Client: A lone tryptophan sits among the valine-rich strands of this site on the head-to-tail stopper. What makes a nanobody suit it?

The target: MAKRGVVTDYAGNELHPGDLVAYSARQGNRVRMADAVVLEATAKQAQVEGVGAVLVPVLKVQPTGVESGFVKRKTAAAQWITTEHVRLVTPGFVDVTPENPEVVG

The starting nanobody: QVQLQESGGGLVQPGGSLRLSCAASGFTFRNVQMNWVRQAPGEGREWVSSITQDGGTTYYADSVKGRFTIARDNVKNTLYLLMDSLKSDDTAVYYCARFDTGDHSIDNLKMSWGQGTQVTVSS

The two are predicted to dock like this:
């Protein structure tokens, strides 16, 4: 039976607002890893080639400025990312859900 | 070597039920969102349903909500679609699909799918 509304990283860890995550992206032939705080975990409609509109689990994240790789140091616009390449680093890193984050779900 | 093999299709009467299965191999099944898409004769592919990696969240197209149930078994690497209250409009080839590996952007999403299984709802 599916649990309601919980977004996970690739290892099955539940993700909640306030968590610190790391995510990765390809930039040309390079790989970048960045830390970010989860602001929101939800589903958004995305257009998928050859299929049309699909609901996709996503995170709204706030990059912290800690990142690997080449050149661009970002001053931190929040952005929506998919969860395929996300890993939980620190649960409850910021107090956006100060009590029990798993219960709020 | 990603392999997705759908089964369980067939001919049913309107109001009938079917359960589709999809055997997955060649990738870490539990790490990816799984999807059902379908293609009716002469039409493009249409998204039907999705389920998150741990099975905790399910999504459905409006046309099937309340009638179809998606489920997964991460031990057996198997995706399911339980179809109830079938209508003639549900006649299609049903594909088990996963997102292709990509970057973190929702703007570049593509899927790959298996051979499909035919569902025919005949009145």
């Amino acid at each position: 039976m599916a649990k309601r509304g919980v977004v996970t990283d690739y290892a099955g860890n539940e993700l909640h607002p306030g968590d610190l995550v790391a995510y990765s992206a390809r930039q040309g032939n390079r790989v970048r890893m960045a830390d970010a705080v989860v602001l929101e975990a939800t589903a958004k409609q995305a257009q998928v080639e050859g299929v049309g509109a699909v609901l996709v689990p996503v995170l709204k994240v706030q990059p912290t400025g800690v990142e690997s790789g080449f050149v661009k140091r970002k001053t931190a616009a929040a952005q929506w990312i998919t969860t395929e390449h996300v890993r939980l680093v620190t649960p409850g890193f910021v107090d956006v859900t100060p009590e029990n984050p798993e219960v709020v779900g | 070597q990603v392999q997705l093999q759908e089964s369980g299709g067939g001919l049913v009467q309107p109001g009938g039920s079917l359960r589709l299965s999809c055997a997955a191999s060649g990738f870490t099944f539990r790490n990816v969102q799984m999807n059902w898409v379908r293609q009716a004769p002469g039409e493009g592919r249409e998204w039907v349903s999705s389920i998150t990696q741990d099975g905790g969240t399910t999504y459905y197209a409006d046309s099937v909500k309340g009638r179809f149930t998606i489920a997964r078994d991460n031990v057996k690497n198997t995706l399911y679609l339980l179809m109830d209250s079938l209508k003639s409009d549900d006649t299609a080839v049903y594909y088990c699909a996963r997102f292709d590996t990509g970057d973190h952007s929702i703007d570049n999403l593509k899927m790959s799918w298996g051979q499909g299984t035919q569902v025919t709802v005949s009145s």

Consultant: The structures and outcomes here are all computed predictions, not measurements. Numbering runs sequentially along each chain, without an antibody scheme.

Client: Take H104L/S105Q in CDR3. His104 rests on target Tyr23, Ala25 and Ile81 and makes backbone hydrogen bonds with Thr82, which Ser105 grazes.

Consultant: Predicted binding is weaker, so the start remains the working design. The mutant has no reliable modelled placement, leaving the cause uncertain.

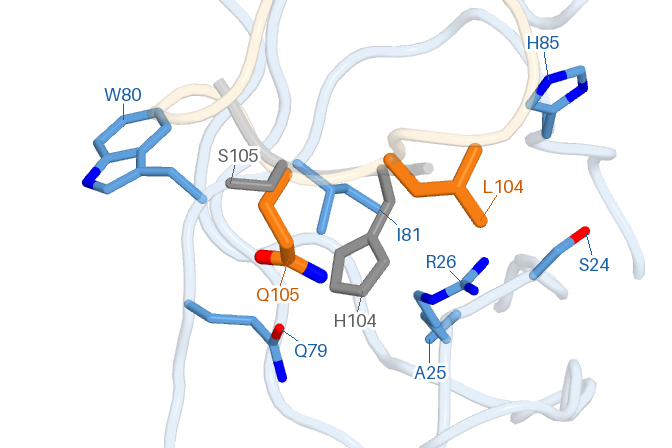
H104L/S105Q beside target Ser24, Ala25 and Ile81, with old side chains gray, new ones orange and target residues blue. These views use one predicted model apiece and draw its polar contacts as dashes; the description keeps to bonds found in a majority of the models.

Client: And V32R/G102D? Val32 in CDR1 has no lasting contact, and Gly102 in CDR3 brushes target His85.

Consultant: This pair strengthens predicted binding and becomes the working design. Arg32 forms a salt bridge with target Glu84, and binder Gln33 and Thr101 gain backbone hydrogen bonds. Asp102 remains peripheral, so charge pairing is the likelier cause, though neither substitution is isolated.

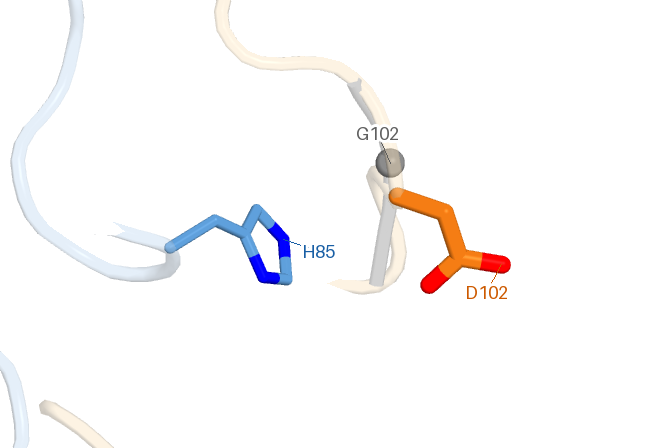
G102D beside target His85.

Client: What about G56T/D103S? Gly56 in CDR2 skims target Ala2 and Lys3; Asp103 in CDR3 skims Arg26, Thr82 and His85.

Consultant: Predicted binding is about the same, and neither is kept. Both replacements still make only glancing contact, probably too little to matter.

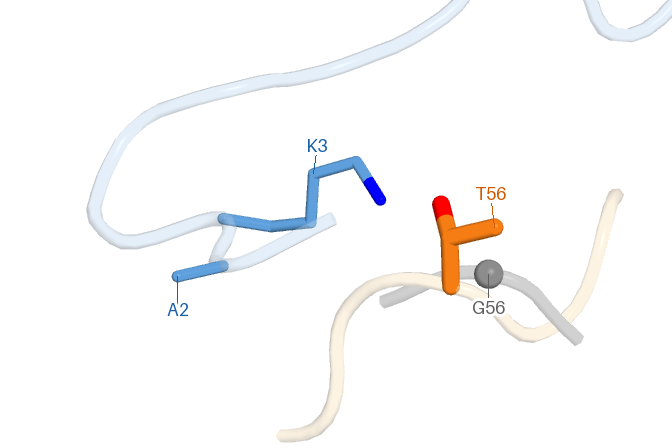
G56T near target Ala2 and Lys3.

Client: R32D/D102N changes the arginine paired with target Glu84 and the aspartate near target His85.

Consultant: The mutant is predicted to bind more weakly. Asp32 puts a negative charge near Glu84, plausibly turning attraction into repulsion, and binder Gln33 loses its hydrogen bond there.

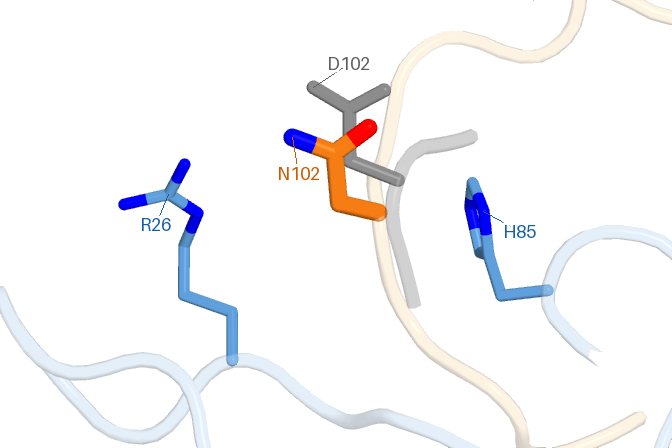
D102N near target Arg26 and His85.

Client: How does Q33L/D103E fare? Gln33 in CDR1 lies against target Pro57 and Glu84, while Asp103 hardly reaches target Arg26.

Consultant: Predicted binding is stronger, and both carry forward. Leu33 keeps those contacts and the backbone bond to Glu84, offering the proline a nonpolar neighbour. The longer Glu103 forms a salt bridge with Arg26. Either could account for the gain.

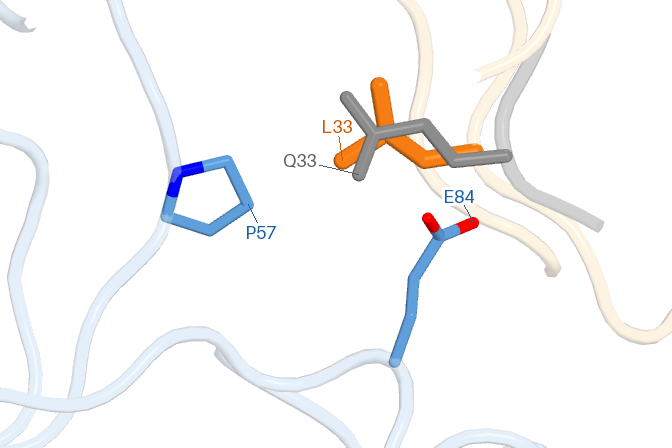
Q33L with target Pro57 and Glu84.

Client: Consider H104Y/I106Q. His104 now hydrogen-bonds to target Ser24, Gln79 and Thr82, and Ile106 in CDR3 leans on Thr82.

Consultant: Expected binding is far weaker. The nanobody shifts, with Tyr104 lying against target Val56, Thr82 and Glu84 without the histidine's bonds, and Gln106 finding no steady partner. The larger ring may not fit the original niche.

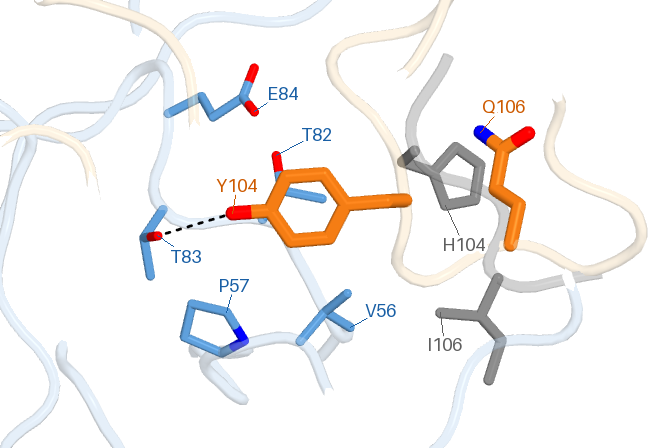
H104Y/I106Q near target Val56, Thr82 and Glu84, with the old binder overlaid on the new pose.

Client: R32N/E103F replaces the residues that form salt bridges with target Glu84 and Arg26. What follows?

Consultant: Weaker predicted binding. Asn32 disengages, while Phe103 moves onto target Thr82 and Glu84. That new packing apparently cannot make up for losing both charge pairs.

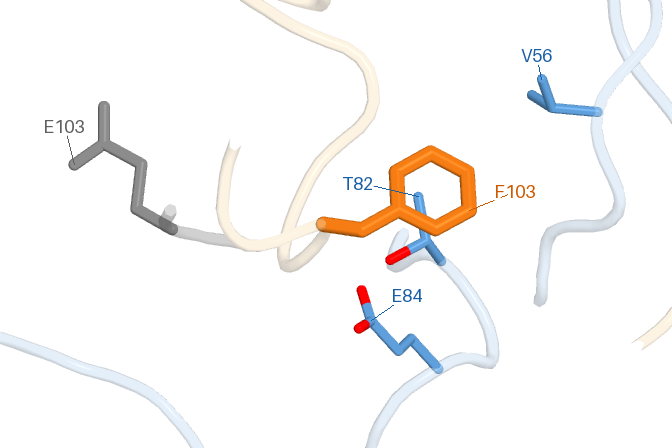
E103F near target Val56, Thr82 and Glu84, with the old binder overlaid on the new pose.

Client: And E103Y/I106M, where Glu103 pairs with target Arg26 and Ile106 touches target Thr82?

Consultant: Predicted binding hardly changes, so the working design stands. Tyr103 lies against Arg26, and Met106 reaches target Val58 and Trp80. The salt bridge seems replaceable, perhaps because this packing compensates.

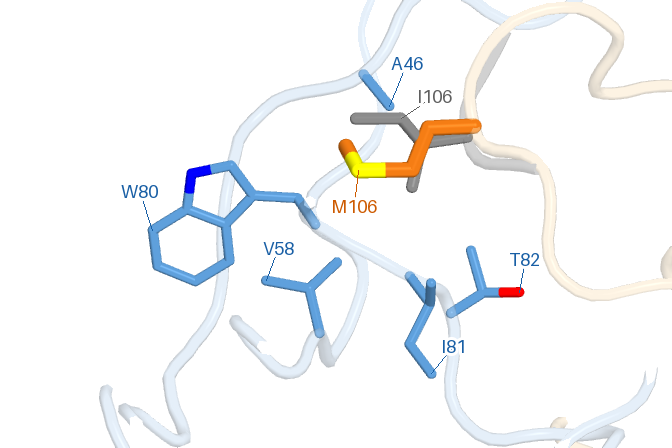
I106M among target Val58, Trp80 and Thr82.

Client: N31Q lengthens a CDR1 residue that rests on target Tyr10.

Consultant: Modelled binding stays level, and Asn31 is retained. Gln31 only brushes target Tyr10 and Glu84, suggesting that the original contact contributes little.

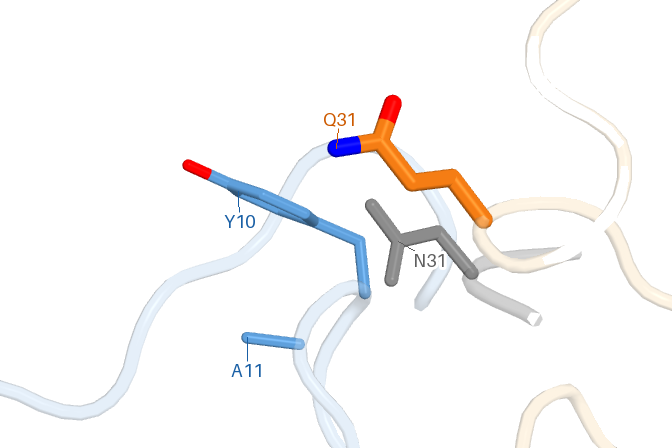
N31Q beside target Tyr10 and Ala11.

Client: What of S50P/Y59F in CDR2? Ser50 grazes target Val54 and Leu55; Tyr59 covers Ala43, Leu55 and Pro57.

Consultant: Predicted binding is much weaker, with no dependable pose to interpret. Proline could disturb the nanobody's strand, or the tyrosine hydroxyl could matter, but both ideas are conjecture.

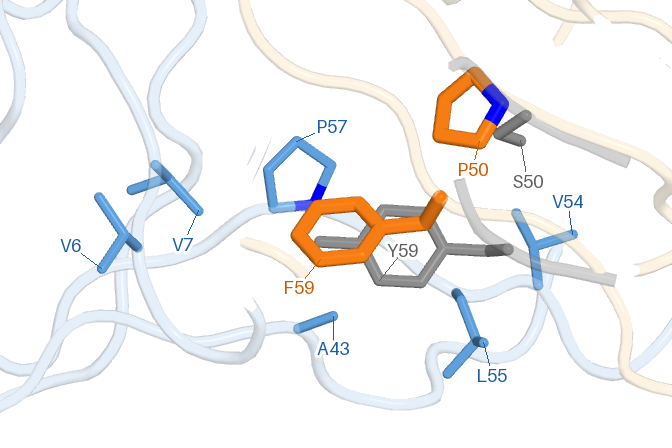
S50P/Y59F near target Ala43, Val54, Leu55 and Pro57.

Client: Take N31I/L33K. Asn31 contacts target Tyr10, and Leu33 contacts target Pro57 and Glu84.

Consultant: The prediction is far weaker binding. Ile31 leaves Tyr10. Lys33 gives up Pro57, hydrogen-bonds to target Thr83 and pairs with Glu84, while binder Arg32 loses its own bridge. The lysine may simply compete for an already satisfied charge, at the cost of packing.

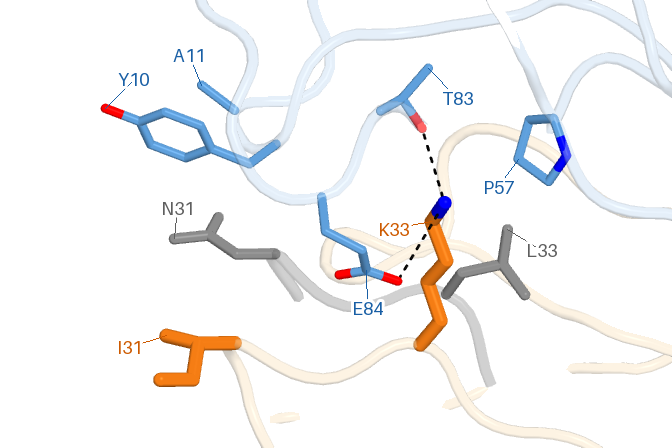
N31I/L33K with target Tyr10, Pro57, Thr83 and Glu84.

Client: How about H104V/L109Y? His104 occupies its niche by target Tyr23 and Ser24. Leu109 in CDR3 touches target Val48 and Val56, its backbone bonded to Glu49.

Consultant: These greatly weaken predicted binding. Val104 keeps a backbone bond to target Thr82 but loses the bonds to Ser24 and Gln79. Tyr109 trades Val56 for Thr82. Lost polarity, added bulk or both may be responsible.

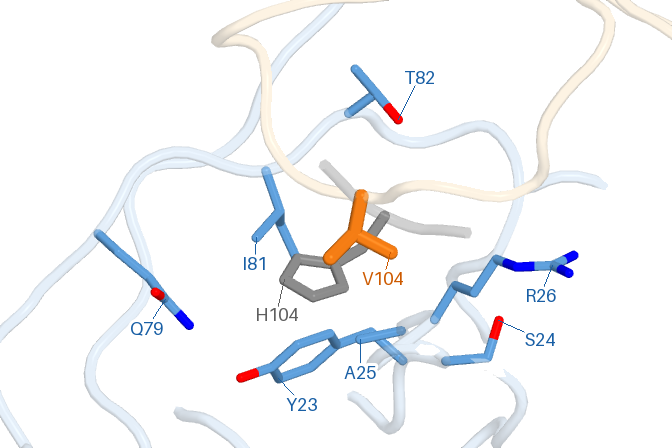
H104V among target Tyr23, Ser24, Gln79 and Thr82.

Client: In F99M/I106V, CDR3's Phe99 starts loosely beside target Val48, Val54, Val56 and Glu84, with Ile106 on Thr82.

Consultant: Binding is predicted to be weaker. Met99 meets Val48 and Val106 meets target Trp80 and Ile81, but binder His104 loses its bond to target Ser24. The loop may settle less favorably; the contacts give no clear explanation.

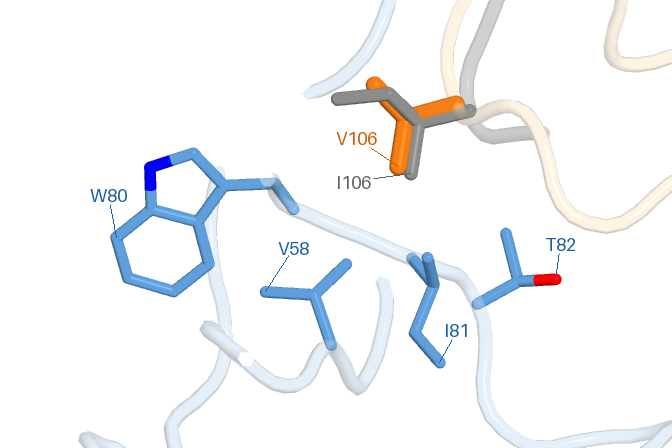
I106V near target Trp80, Ile81 and Thr82.

Client: Q53S/F99H changes that same phenylalanine, plus a CDR2 glutamine skimming target Thr8, Asp9, Tyr10 and Glu84.

Consultant: Much weaker binding is expected. His99 touches target Val56, Ser53 only grazes Thr8, and binder Leu33 loses its hold on Glu84. A polar ring may suit the valine patch poorly, although its effect is not separated from the serine's.

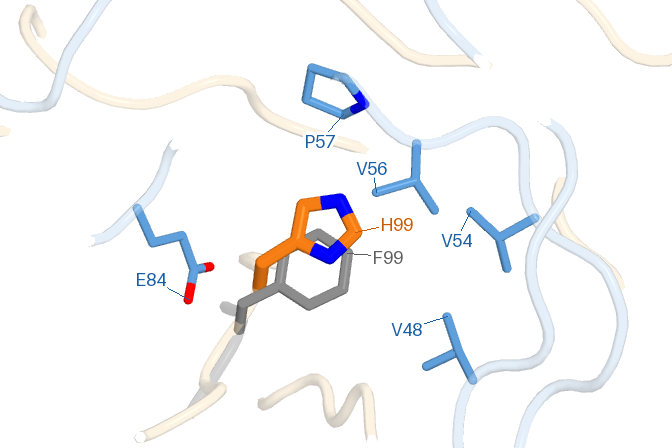
F99H near target Val48, Val54, Val56 and Glu84.

Client: What does H104S do? The histidine sits against target Tyr23, Ala25 and Ile81, bonding to Ser24, Gln79 and Thr82.

Consultant: It makes predicted binding stronger and joins the working design. Ser104 retains Tyr23, Ile81 and Thr82, bonds to Ser24 through both backbone and side chain, and reaches the backbone of target His85. A small polar residue probably lets the loop nestle closer, which would also fit the poorer mutants containing leucine, valine or tyrosine here.

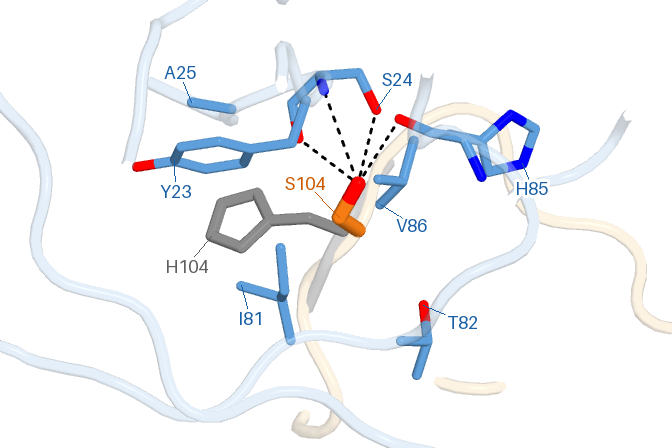
H104S among target Tyr23, Ser24, Thr82 and His85.

Client: And Y59K, replacing the ring over target Ala43, Leu55 and Pro57?

Consultant: Predicted binding becomes far weaker. Lys59 scarcely reaches Ala43, and binder Asn31 and Leu33 lose contacts too. A flexible, charged chain seems a poor substitute for a broad ring on this nonpolar surface.

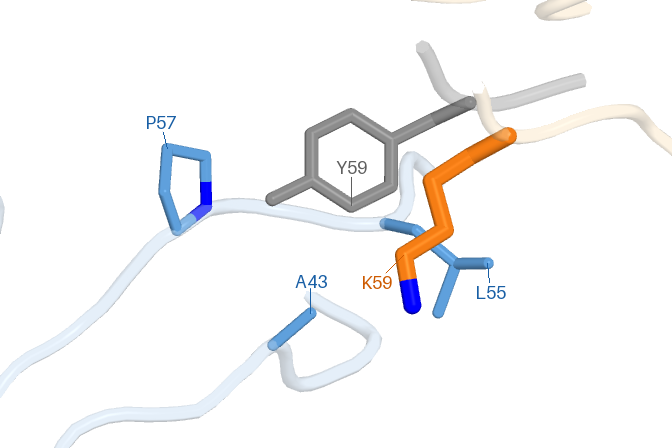
Y59K beside target Ala43, Leu55 and Pro57.

Client: Consider I106T/L109Y. Ile106 now lies on target Trp80, Ile81 and Thr82, and Leu109 on Val48 and Thr82.

Consultant: This mutant's computed binding is much weaker. Thr106 keeps the same neighbours and Tyr109 adds target Ala46 and Val56, yet binder Leu33, Glu103 and Ser104 each lose packing. Both Tyr109 mutants fare badly, hinting that its bulk displaces the loop, though it never appears alone.

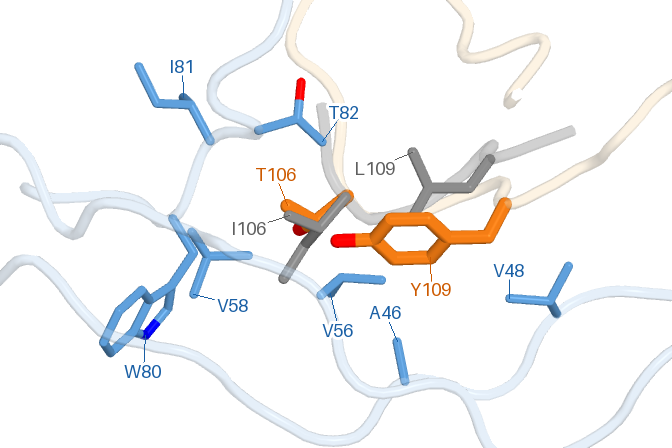
I106T/L109Y among target Ala46, Val48, Val56, Trp80 and Thr82.

Client: What about N31E/S104Y? Asn31 touches target Tyr10, and Ser104 bonds to target Ser24, Thr82 and His85.

Consultant: Predicted binding is far weaker. Glu31 stays on Tyr10. Tyr104 presses against target Ser24, Ala25 and His85 without the serine's hydrogen bonds, and binder Glu103 loses packing. Crowding at position 104 is the likely cause.

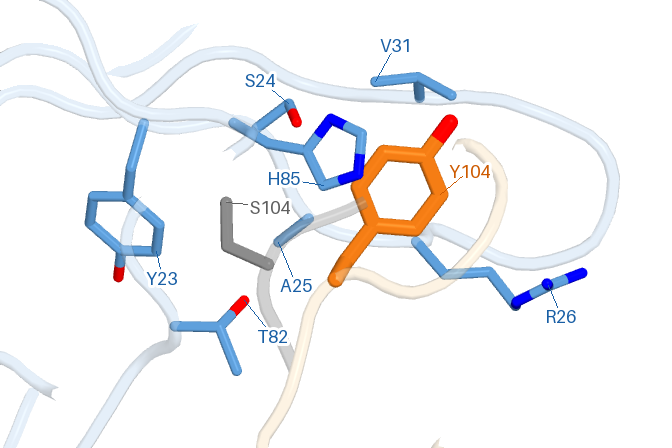
S104Y near target Ser24, Ala25, Thr82 and His85.

Client: Which design comes out best overall?

Consultant: The one carrying V32R/Q33L/G102D/D103E/H104S, with predicted binding far stronger than the start's.

Its sequence: QVQLQESGGGLVQPGGSLRLSCAASGFTFRNRLMNWVRQAPGEGREWVSSITQDGGTTYYADSVKGRFTIARDNVKNTLYLLMDSLKSDDTAVYYCARFDTDESSIDNLKMSWGQGTQVTVSS

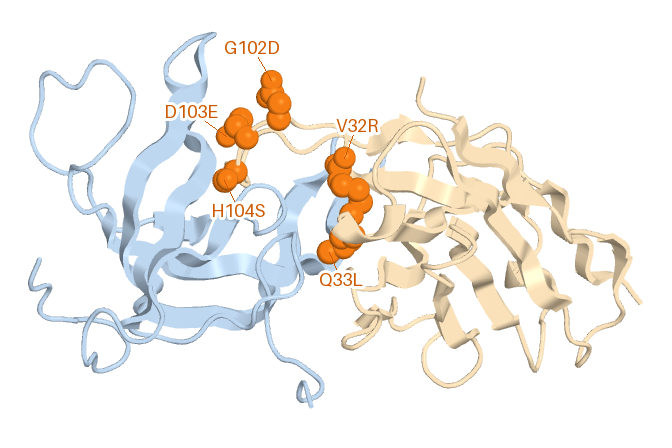
The whole final complex, with the target pale blue, the binder pale orange and side chains that differ from the start as orange spheres.

Client: So what does this target want from a binder?

Consultant: The predictions most clearly favor a small, hydrogen-bonding serine at binder position 104, between target Ser24 and Thr82, and tyrosine at 59, over target Ala43, Leu55 and Pro57. Single substitutions support both.

Paired substitutions suggest arginine at 32 for target Glu84, leucine at 33 for target Pro57, and a side chain at 103 that reaches target Arg26, such as glutamate. They also favor keeping nonpolar Phe99, Ile106 and Leu109 against the target's valines and Trp80. Binder Val37, Trp47, Met111 and Trp113 cover more nonpolar surface, and Lys110 pairs with target Glu49, though none of these is varied.

The predictions discourage bulky or nonpolar residues at 104, lysine at 59 and, less certainly, an acid at 32, lysine at 33, proline at 50, polar residues at 99 or 106, and tyrosine at 109. A new contact seems to be worth little when it unsettles those around it.